# Side-chain changes in a nanobody against a rhodanese-related sulfurtransferase

A lysine on a β-strand marks this site on a rhodanese-related sulfurtransferase from Bacillota, offering both a hydrocarbon stem and a charged tip. The binder is a 125-residue nanobody. All structures and outcomes are computed predictions, and binding has not been measured.

Target sequence: MGLFNLFKHVDINAEVEAMKAIENAVLLDVRSKEEYLGGHIPGSKNVPVENIEKVVDVIADKNTPVFVYCLRGSRSASAVSAMEKMGYTNAKSIGGIVSYKGKTVIGSN

Starting nanobody: DVQLVESGGGLVQAGGSLRLSCAASGFIIIRFLVYWGRQAPGKGREWVSGISSNGGDTAYASSVKGRFTISRDNAKNTLYLQMNNLKPEDTALYYCAKQLYSSGSVKIDFDSSYWGQGTQVTVSS

Backbone model:
Amino acid sequence: MGLFNLFKHVDINAEVEAMKAIENAVLLDVRSKEEYLGGHIPGSKNVPVENIEKVVDVIADKNTPVFVYCLRGSRSASAVSAMEKMGYTNAKSIGGIVSYKGKTVIGSN
Amino acid sequence: DVQLVESGGGLVQAGGSLRLSCAASGFIIIRFLVYWGRQAPGKGREWVSGISSNGGDTAYASSVKGRFTISRDNAKNTLYLQMNNLKPEDTALYYCAKQLYSSGSVKIDFDSSYWGQGTQVTVSS
Repeated sequence: MGLFNLFKHVDINAEVEAMKAIENAVLLDVRSKEEYLGGHIPGSKNVPVENIEKVVDVIADKNTPVFVYCLRGSRSASAVSAMEKMGYTNAKSIGGIVSYKGKTVIGSN
Repeated sequence: DVQLVESGGGLVQAGGSLRLSCAASGFIIIRFLVYWGRQAPGKGREWVSGISSNGGDTAYASSVKGRFTISRDNAKNTLYLQMNNLKPEDTALYYCAKQLYSSGSVKIDFDSSYWGQGTQVTVSS
């Protein structure tokens, strides 16, 4: 029985590095605006999961490779499920910022 | 637009080999779990083999283990199935699939997968 090994854990640090090699990729933070302002991964866009329908205003091309994170990973999984139903077939949850070891920035930038 | 296009099927004698290809577009194949399924005439769909995202771990149905090998070429965004020692019971329409993220992370779900039109494999005795 080998089905278990098909469902690997995702490492946000490896995913952010992999994103750098993908043209037109978008890093999406689905935490609240307050959480985003308090520190986020540089270059990320913010669309809180509770307002995920607004992602169409942020990412117009539904084929865009989207790397979705939240605090611990649960909100980002929910966000990706909703985005798939909206036609975003190249979006993937990459886990939570609590495990991210790179630089973060404060504020709306 | 997600598109999965299978090829490489055909008529082959028992004991023979075939290599199936599945060209994917609209998503980056290494980022997702992708798999092969098959459907024999008058039967339900059967999972055959899968390959995990990123790390390339593989799994096989017991009926094909040791005879079939799944692989992918990330540069060509293409999935392969090498089928050796083919048997008449391997006769089926073979299709590749991408599982929708929302279908759950611990099982294969045919009804929540995006899949191609398939390529016919017919194994004669």

Numbering is sequential along each chain and follows no antibody scheme. The lysine, target Lys92, initially meets the nanobody's first binding loop, CDR1. Each trial is compared with the baseline, the best design up to that point.

## Trial 1: G50I/S53D

G50I/S53D, in CDR2, is predicted to be damaging. Binder Gly50 and Ser53 only graze target Leu6 and Lys92, respectively, and the variant cannot be placed reliably. Added bulk or added charge could be responsible, and neither change is kept.

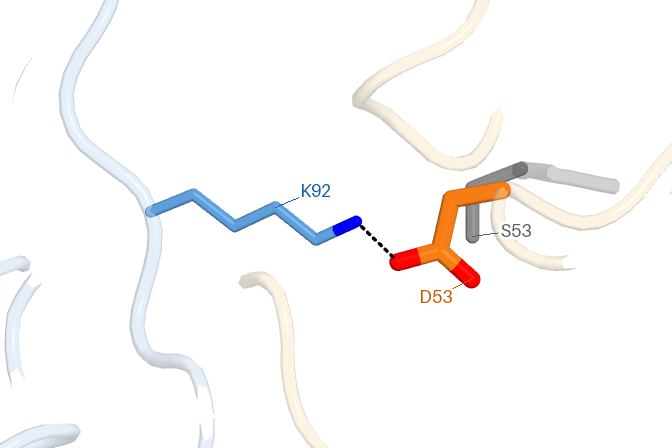
S53D beside target Lys92, with the old side chain gray, the new one orange and target residues blue. In every panel, a dashed line is a polar contact in that particular model; the text follows the consensus of the predictions, so the two can differ.

## Trial 2: R31I/L100K

R31I/L100K comes out ahead in the prediction and becomes the baseline. In CDR1, Arg31 hydrogen-bonds to target Val66 and Asn90. Ile31 gives up those bonds, keeps the contacts with target Phe67 and Lys92, and packs against Ile22 and Asn90, plausibly suiting this partly nonpolar patch. In CDR3, Lys100 touches target Glu84 less than Leu100 does. The pose also shifts, and neither change can be credited alone.

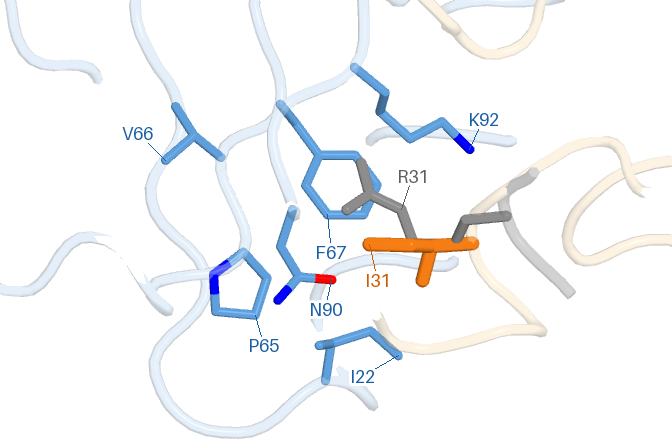
R31I among target Ile22, Pro65, Val66, Phe67, Asn90 and Lys92.

## Trial 3: Y101G

Y101G, in CDR3, is a predicted gain and is carried forward. Tyr101 lies against target Ser81, Glu84 and Lys85. Gly101 keeps the backbone hydrogen bond to Glu84 and adds one to the backbone of target Ser93, while binder Ser102 settles against target Val80 and Ser81. Removing the ring probably lets the main chain approach more closely.

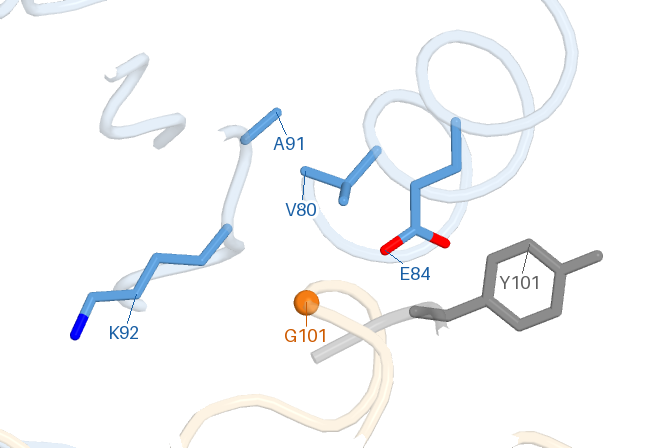
Y101G near target Val80, Glu84, Ala91 and Lys92, with the old binder laid onto the new pose.

## Trial 4: K107N

K107N is predicted to be tolerated, leaving the baseline unchanged. Both side chains at this CDR3 position rest on target Leu3 and Phe4, suggesting that these nonpolar neighbors have no need for the positive charge.

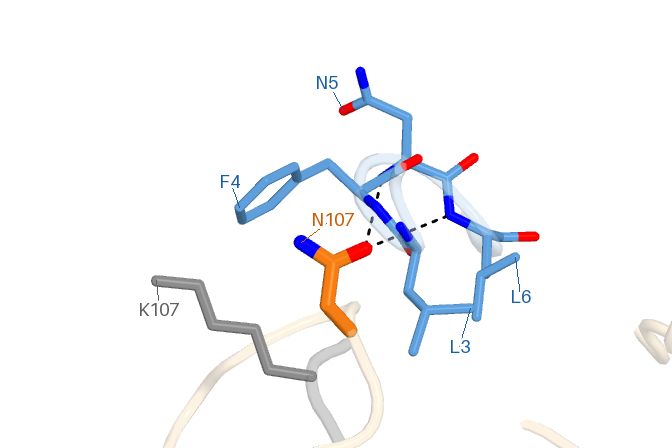
K107N alongside target Leu3, Phe4, Asn5 and Leu6.

## Trial 5: G101Q

The calculation disfavors G101Q. Glutamine loses glycine's backbone bonds to target Glu84 and Ser93 and finds no lasting contact, while binder Ser102 leaves target Val80. This part of CDR3 appears to have little room for a side chain.

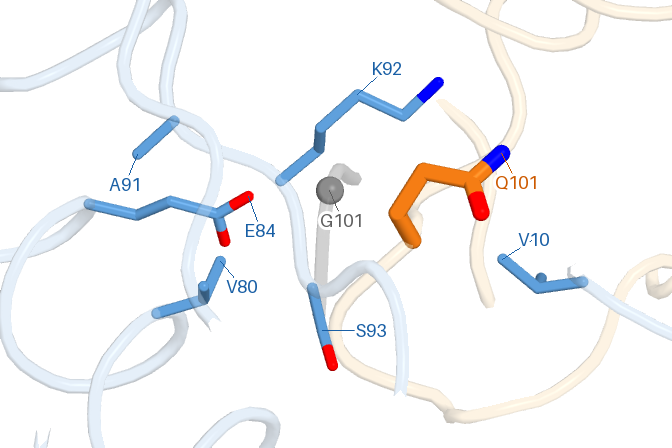
G101Q with target Val80, Glu84, Lys92 and Ser93.

## Trial 6: K98H

K98H makes little predicted difference and is not adopted. At the base of CDR3, Lys98 now only brushes target Thr89, and histidine makes no persistent contact, so there seems to be little to lose.

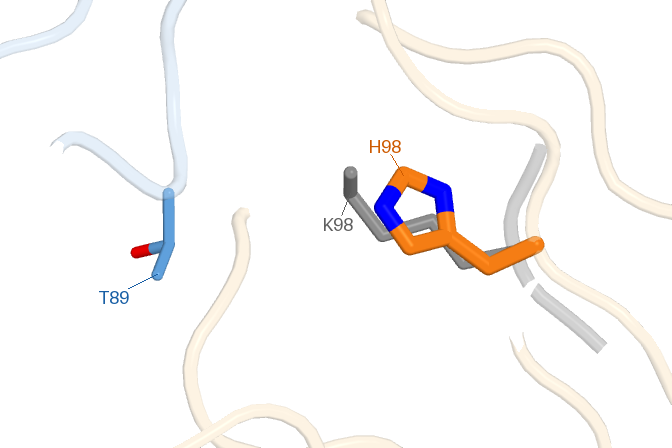
K98H near target Thr89.

## Trial 7: I51W/G101D

I51W/G101D brings a large predicted loss. In CDR2, either residue at position 51 only skims target Phe7. Asp101 leans on target Lys92 but lacks the bonds to Glu84 and Ser93, and binder Val106 loses its backbone pairing with target Leu6 and Phe7. This fits a preference for Gly101, although the bulky tryptophan may contribute.

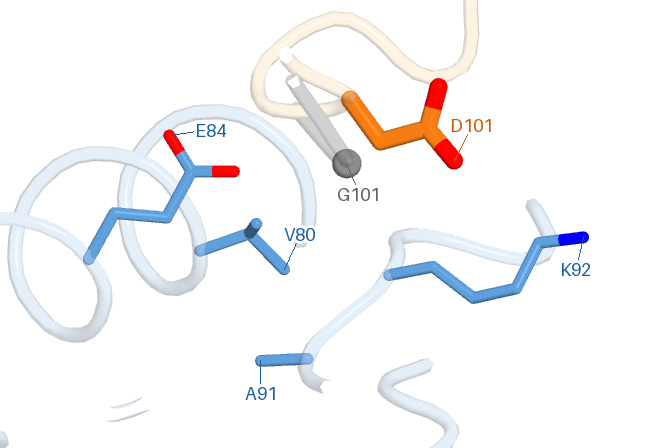
G101D with target Val80, Glu84, Ala91 and Lys92.

## Trial 8: D109L

D109L is neutral in the calculation, so the baseline stands. Asp109 in CDR3 touches target Leu3. Leucine, though chemically a closer match, holds no regular contact, suggesting that this side chain contributes little.

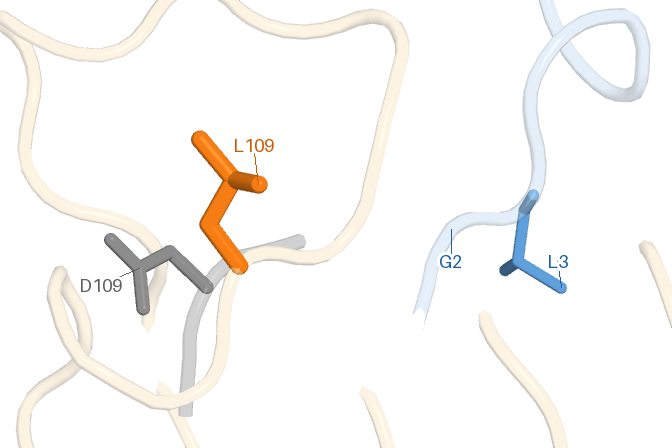
D109L beside target Gly2 and Leu3.

## Trial 9: T58Y

T58Y comes out about level in the prediction and is not kept. Either CDR2 residue only grazes target Phe7. Elsewhere, binder Phe110 gains target Phe4, while binder Ile28 leaves target Pro65 and binder Asn54 leaves target Glu15 and Ala18, with no evident net cost.

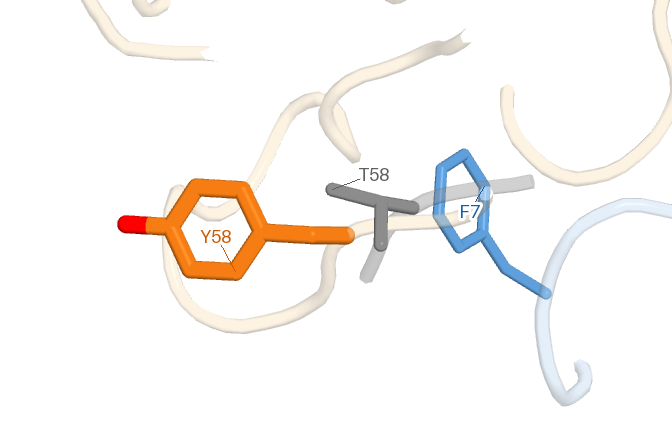
T58Y near target Phe7.

## Trial 10: F27E

F27E makes the nanobody far less likely to bind, by the model. Phe27 in CDR1 has only marginal contact with target Thr89 and Asn90, whereas glutamate lies against nonpolar target Ile22. Hydrogen bonds from binder Gly26 to target Thr89 and binder Ser53 to target Lys92 disappear. The ring may support the loop's shape in a way that a carboxylate cannot.

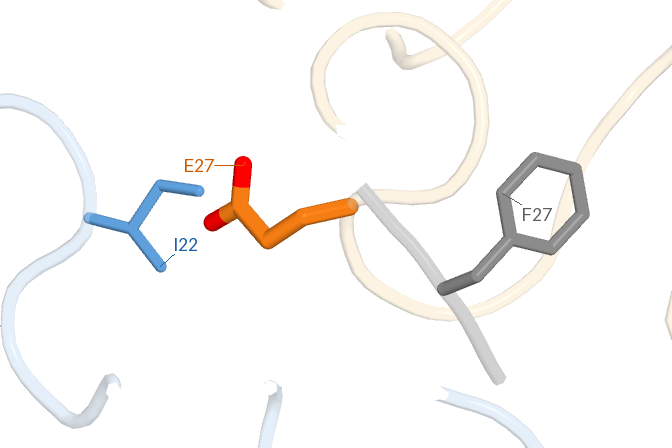
F27E near target Ile22, with the old binder laid onto the new pose.

## Trial 11: I28S

I28S is strongly disfavored by the calculation. Serine preserves this CDR1 position's backbone bond to target Asn90 but loses the packing against Pro65, and binder Ser53 and Asn54 lose their hydrogen bonds to the target. Isoleucine's nonpolar bulk probably helps seat both loops.

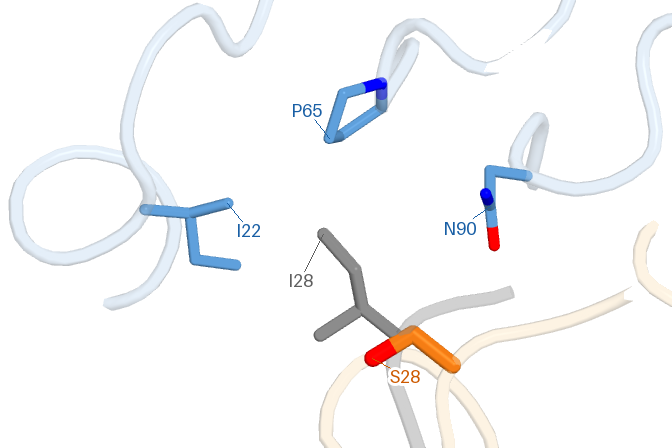
I28S with target Ile22, Pro65 and Asn90.

## Trial 12: I31E/S52A

I31E/S52A falls far behind in the prediction. In the baseline, Ile31 sits against target Ile22, Phe67 and Lys92, and Ser52 of CDR2 meets target Phe7. The variant has no dependable binding geometry. Burying a charge at position 31 is a plausible cause, but the alanine's effect cannot be separated from it.

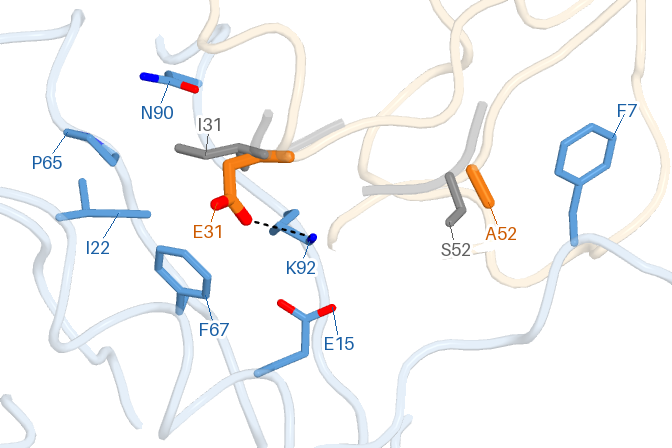
I31E/S52A with target Phe7, Glu15, Ile22, Phe67 and Lys92.

## Trial 13: F27L

F27L is predicted to be tolerated, and the baseline is retained. Like phenylalanine, leucine lightly touches target Thr89 and Asn90, while several contacts elsewhere rearrange. Set against glutamate, this suggests that CDR1 needs a hydrophobic residue here, though not necessarily an aromatic one.

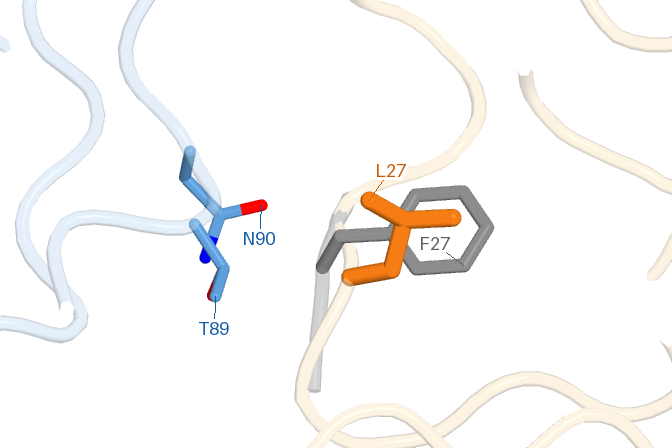
F27L beside target Thr89 and Asn90.

## Trial 14: I31P

I31P is predicted to be severely damaging. Proline keeps the contacts with target Ile22 and Phe67 and the backbone bond to Lys92, but no longer packs against that lysine. Binder Asn54 also loses its contacts, as it does in the tolerated T58Y. Proline's shorter reach or constrained backbone is therefore the likelier explanation.

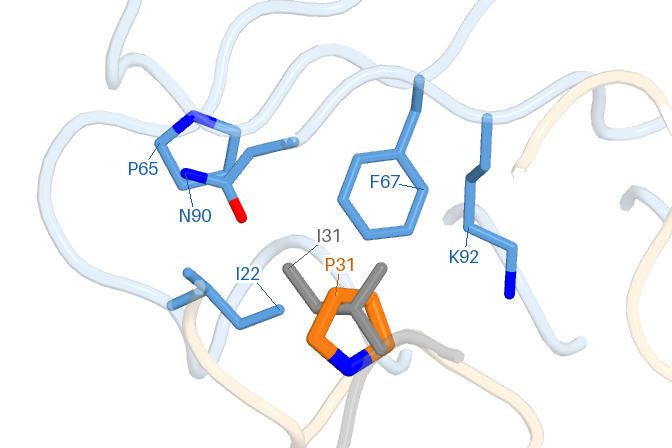
I31P among target Ile22, Pro65, Phe67, Asn90 and Lys92.

## Trial 15: K100S

K100S is predicted to be advantageous and joins the baseline. Despite their opposite charges, Lys100 merely rests against target Glu84, whereas serine hydrogen-bonds to it. Binder Ser102 also gains target Ala77. A short polar side chain seems to fit CDR3 more closely to this helix.

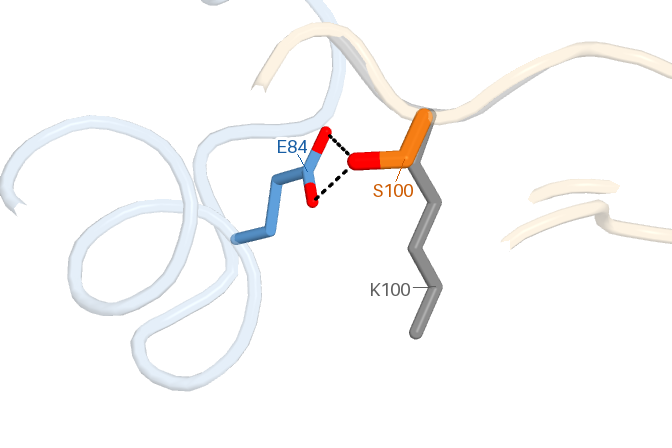
K100S beside target Glu84.

## Trial 16: F32E

F32E produces a large predicted loss. Phe32 in CDR1 covers target Asn90, Ala91 and Lys92, and with glutamate the model finds no reliable arrangement. A flexible acid apparently cannot replace the broad ring, even near a lysine.

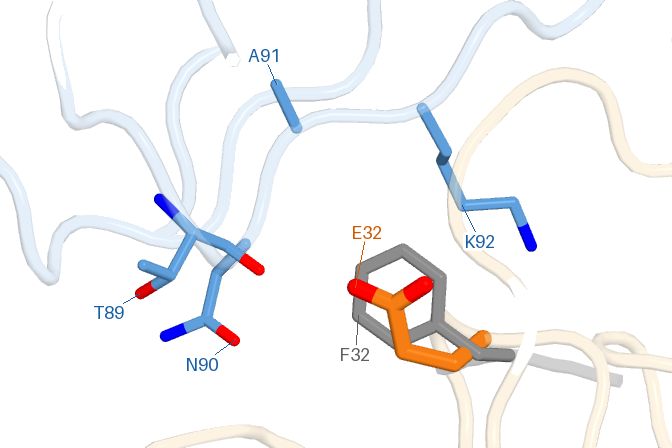
F32E with target Thr89, Asn90, Ala91 and Lys92.

## Trial 17: I51M

I51M leaves the prediction essentially unchanged and is not carried forward. Both hydrophobic side chains scarcely reach target Phe7. Binder Phe110 gains packing with target Gly2 and Phe4, while binder Ile28 loses packing with target Asn90.

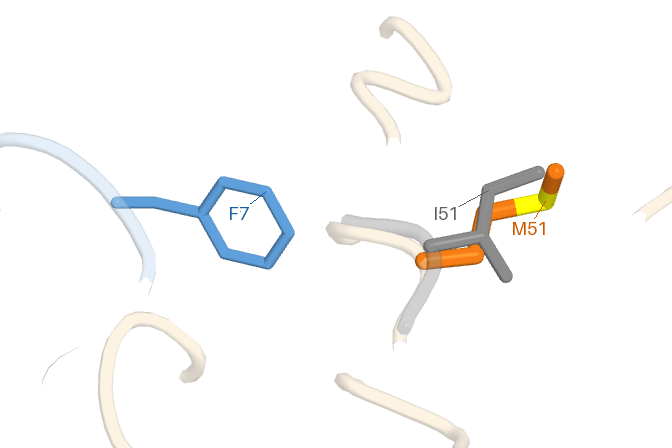
I51M near target Phe7.

## Trial 18: F32N

With F32N, the design is much less likely to bind, by the model. Asparagine trades the ring's packing along target Asn90 to Lys92 for glancing contact with Thr89 and Asn90, and binder Ile31 stops packing against Lys92. Since an amide and an acid both fare poorly, loss of the ring probably matters more than charge.

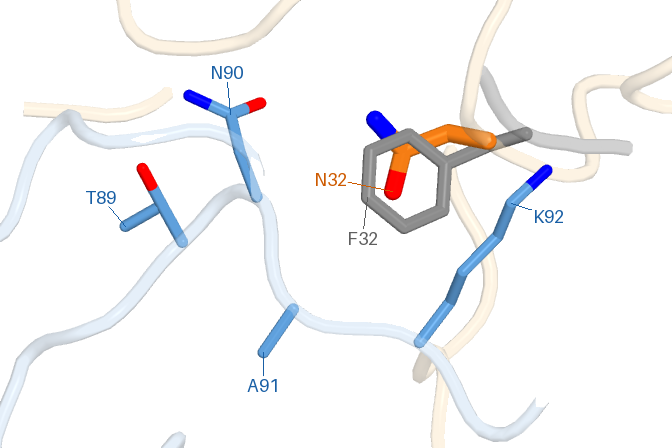
F32N with target Thr89, Asn90, Ala91 and Lys92.

## R31I/L100S/Y101G and the target's preferences

The best design carries R31I/L100S/Y101G, with position 100 passing through lysine. It comes out far ahead of the start in the prediction, and its interface is modelled with confidence.

Final nanobody: DVQLVESGGGLVQAGGSLRLSCAASGFIIIIFLVYWGRQAPGKGREWVSGISSNGGDTAYASSVKGRFTISRDNAKNTLYLQMNNLKPEDTALYYCAKQSGSSGSVKIDFDSSYWGQGTQVTVSS

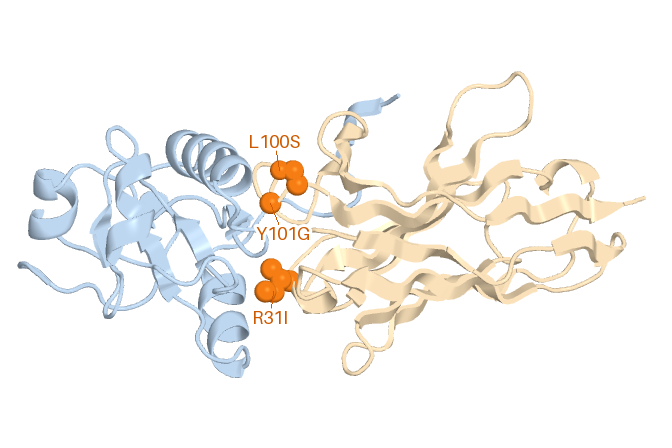
The final complex, with the target pale blue, the binder pale orange and the side chains that differ from the start as orange spheres.

The predictions favor a hydrophobic CDR1 against the target surface formed by Ile22, Pro65 and Asn90 to Lys92. On the binder, this means isoleucine at 28 and 31, phenylalanine at 32, and phenylalanine or leucine at 27. In CDR3 they favor small residues, with Ser100 bonding to target Glu84 and Gly101 making backbone bonds to Glu84 and Ser93.

Further along CDR3, binder Val106, Ile108 and Phe110 pair with the target's N-terminal backbone, although their side-chain preferences are untested. Binder positions 51, 58, 98, 107 and 109 each accept a substitution without predicted benefit. The calculations argue against polar or charged replacements for these hydrophobic CDR1 residues, proline at 31, bulk at 101 and the G50I/S53D pair.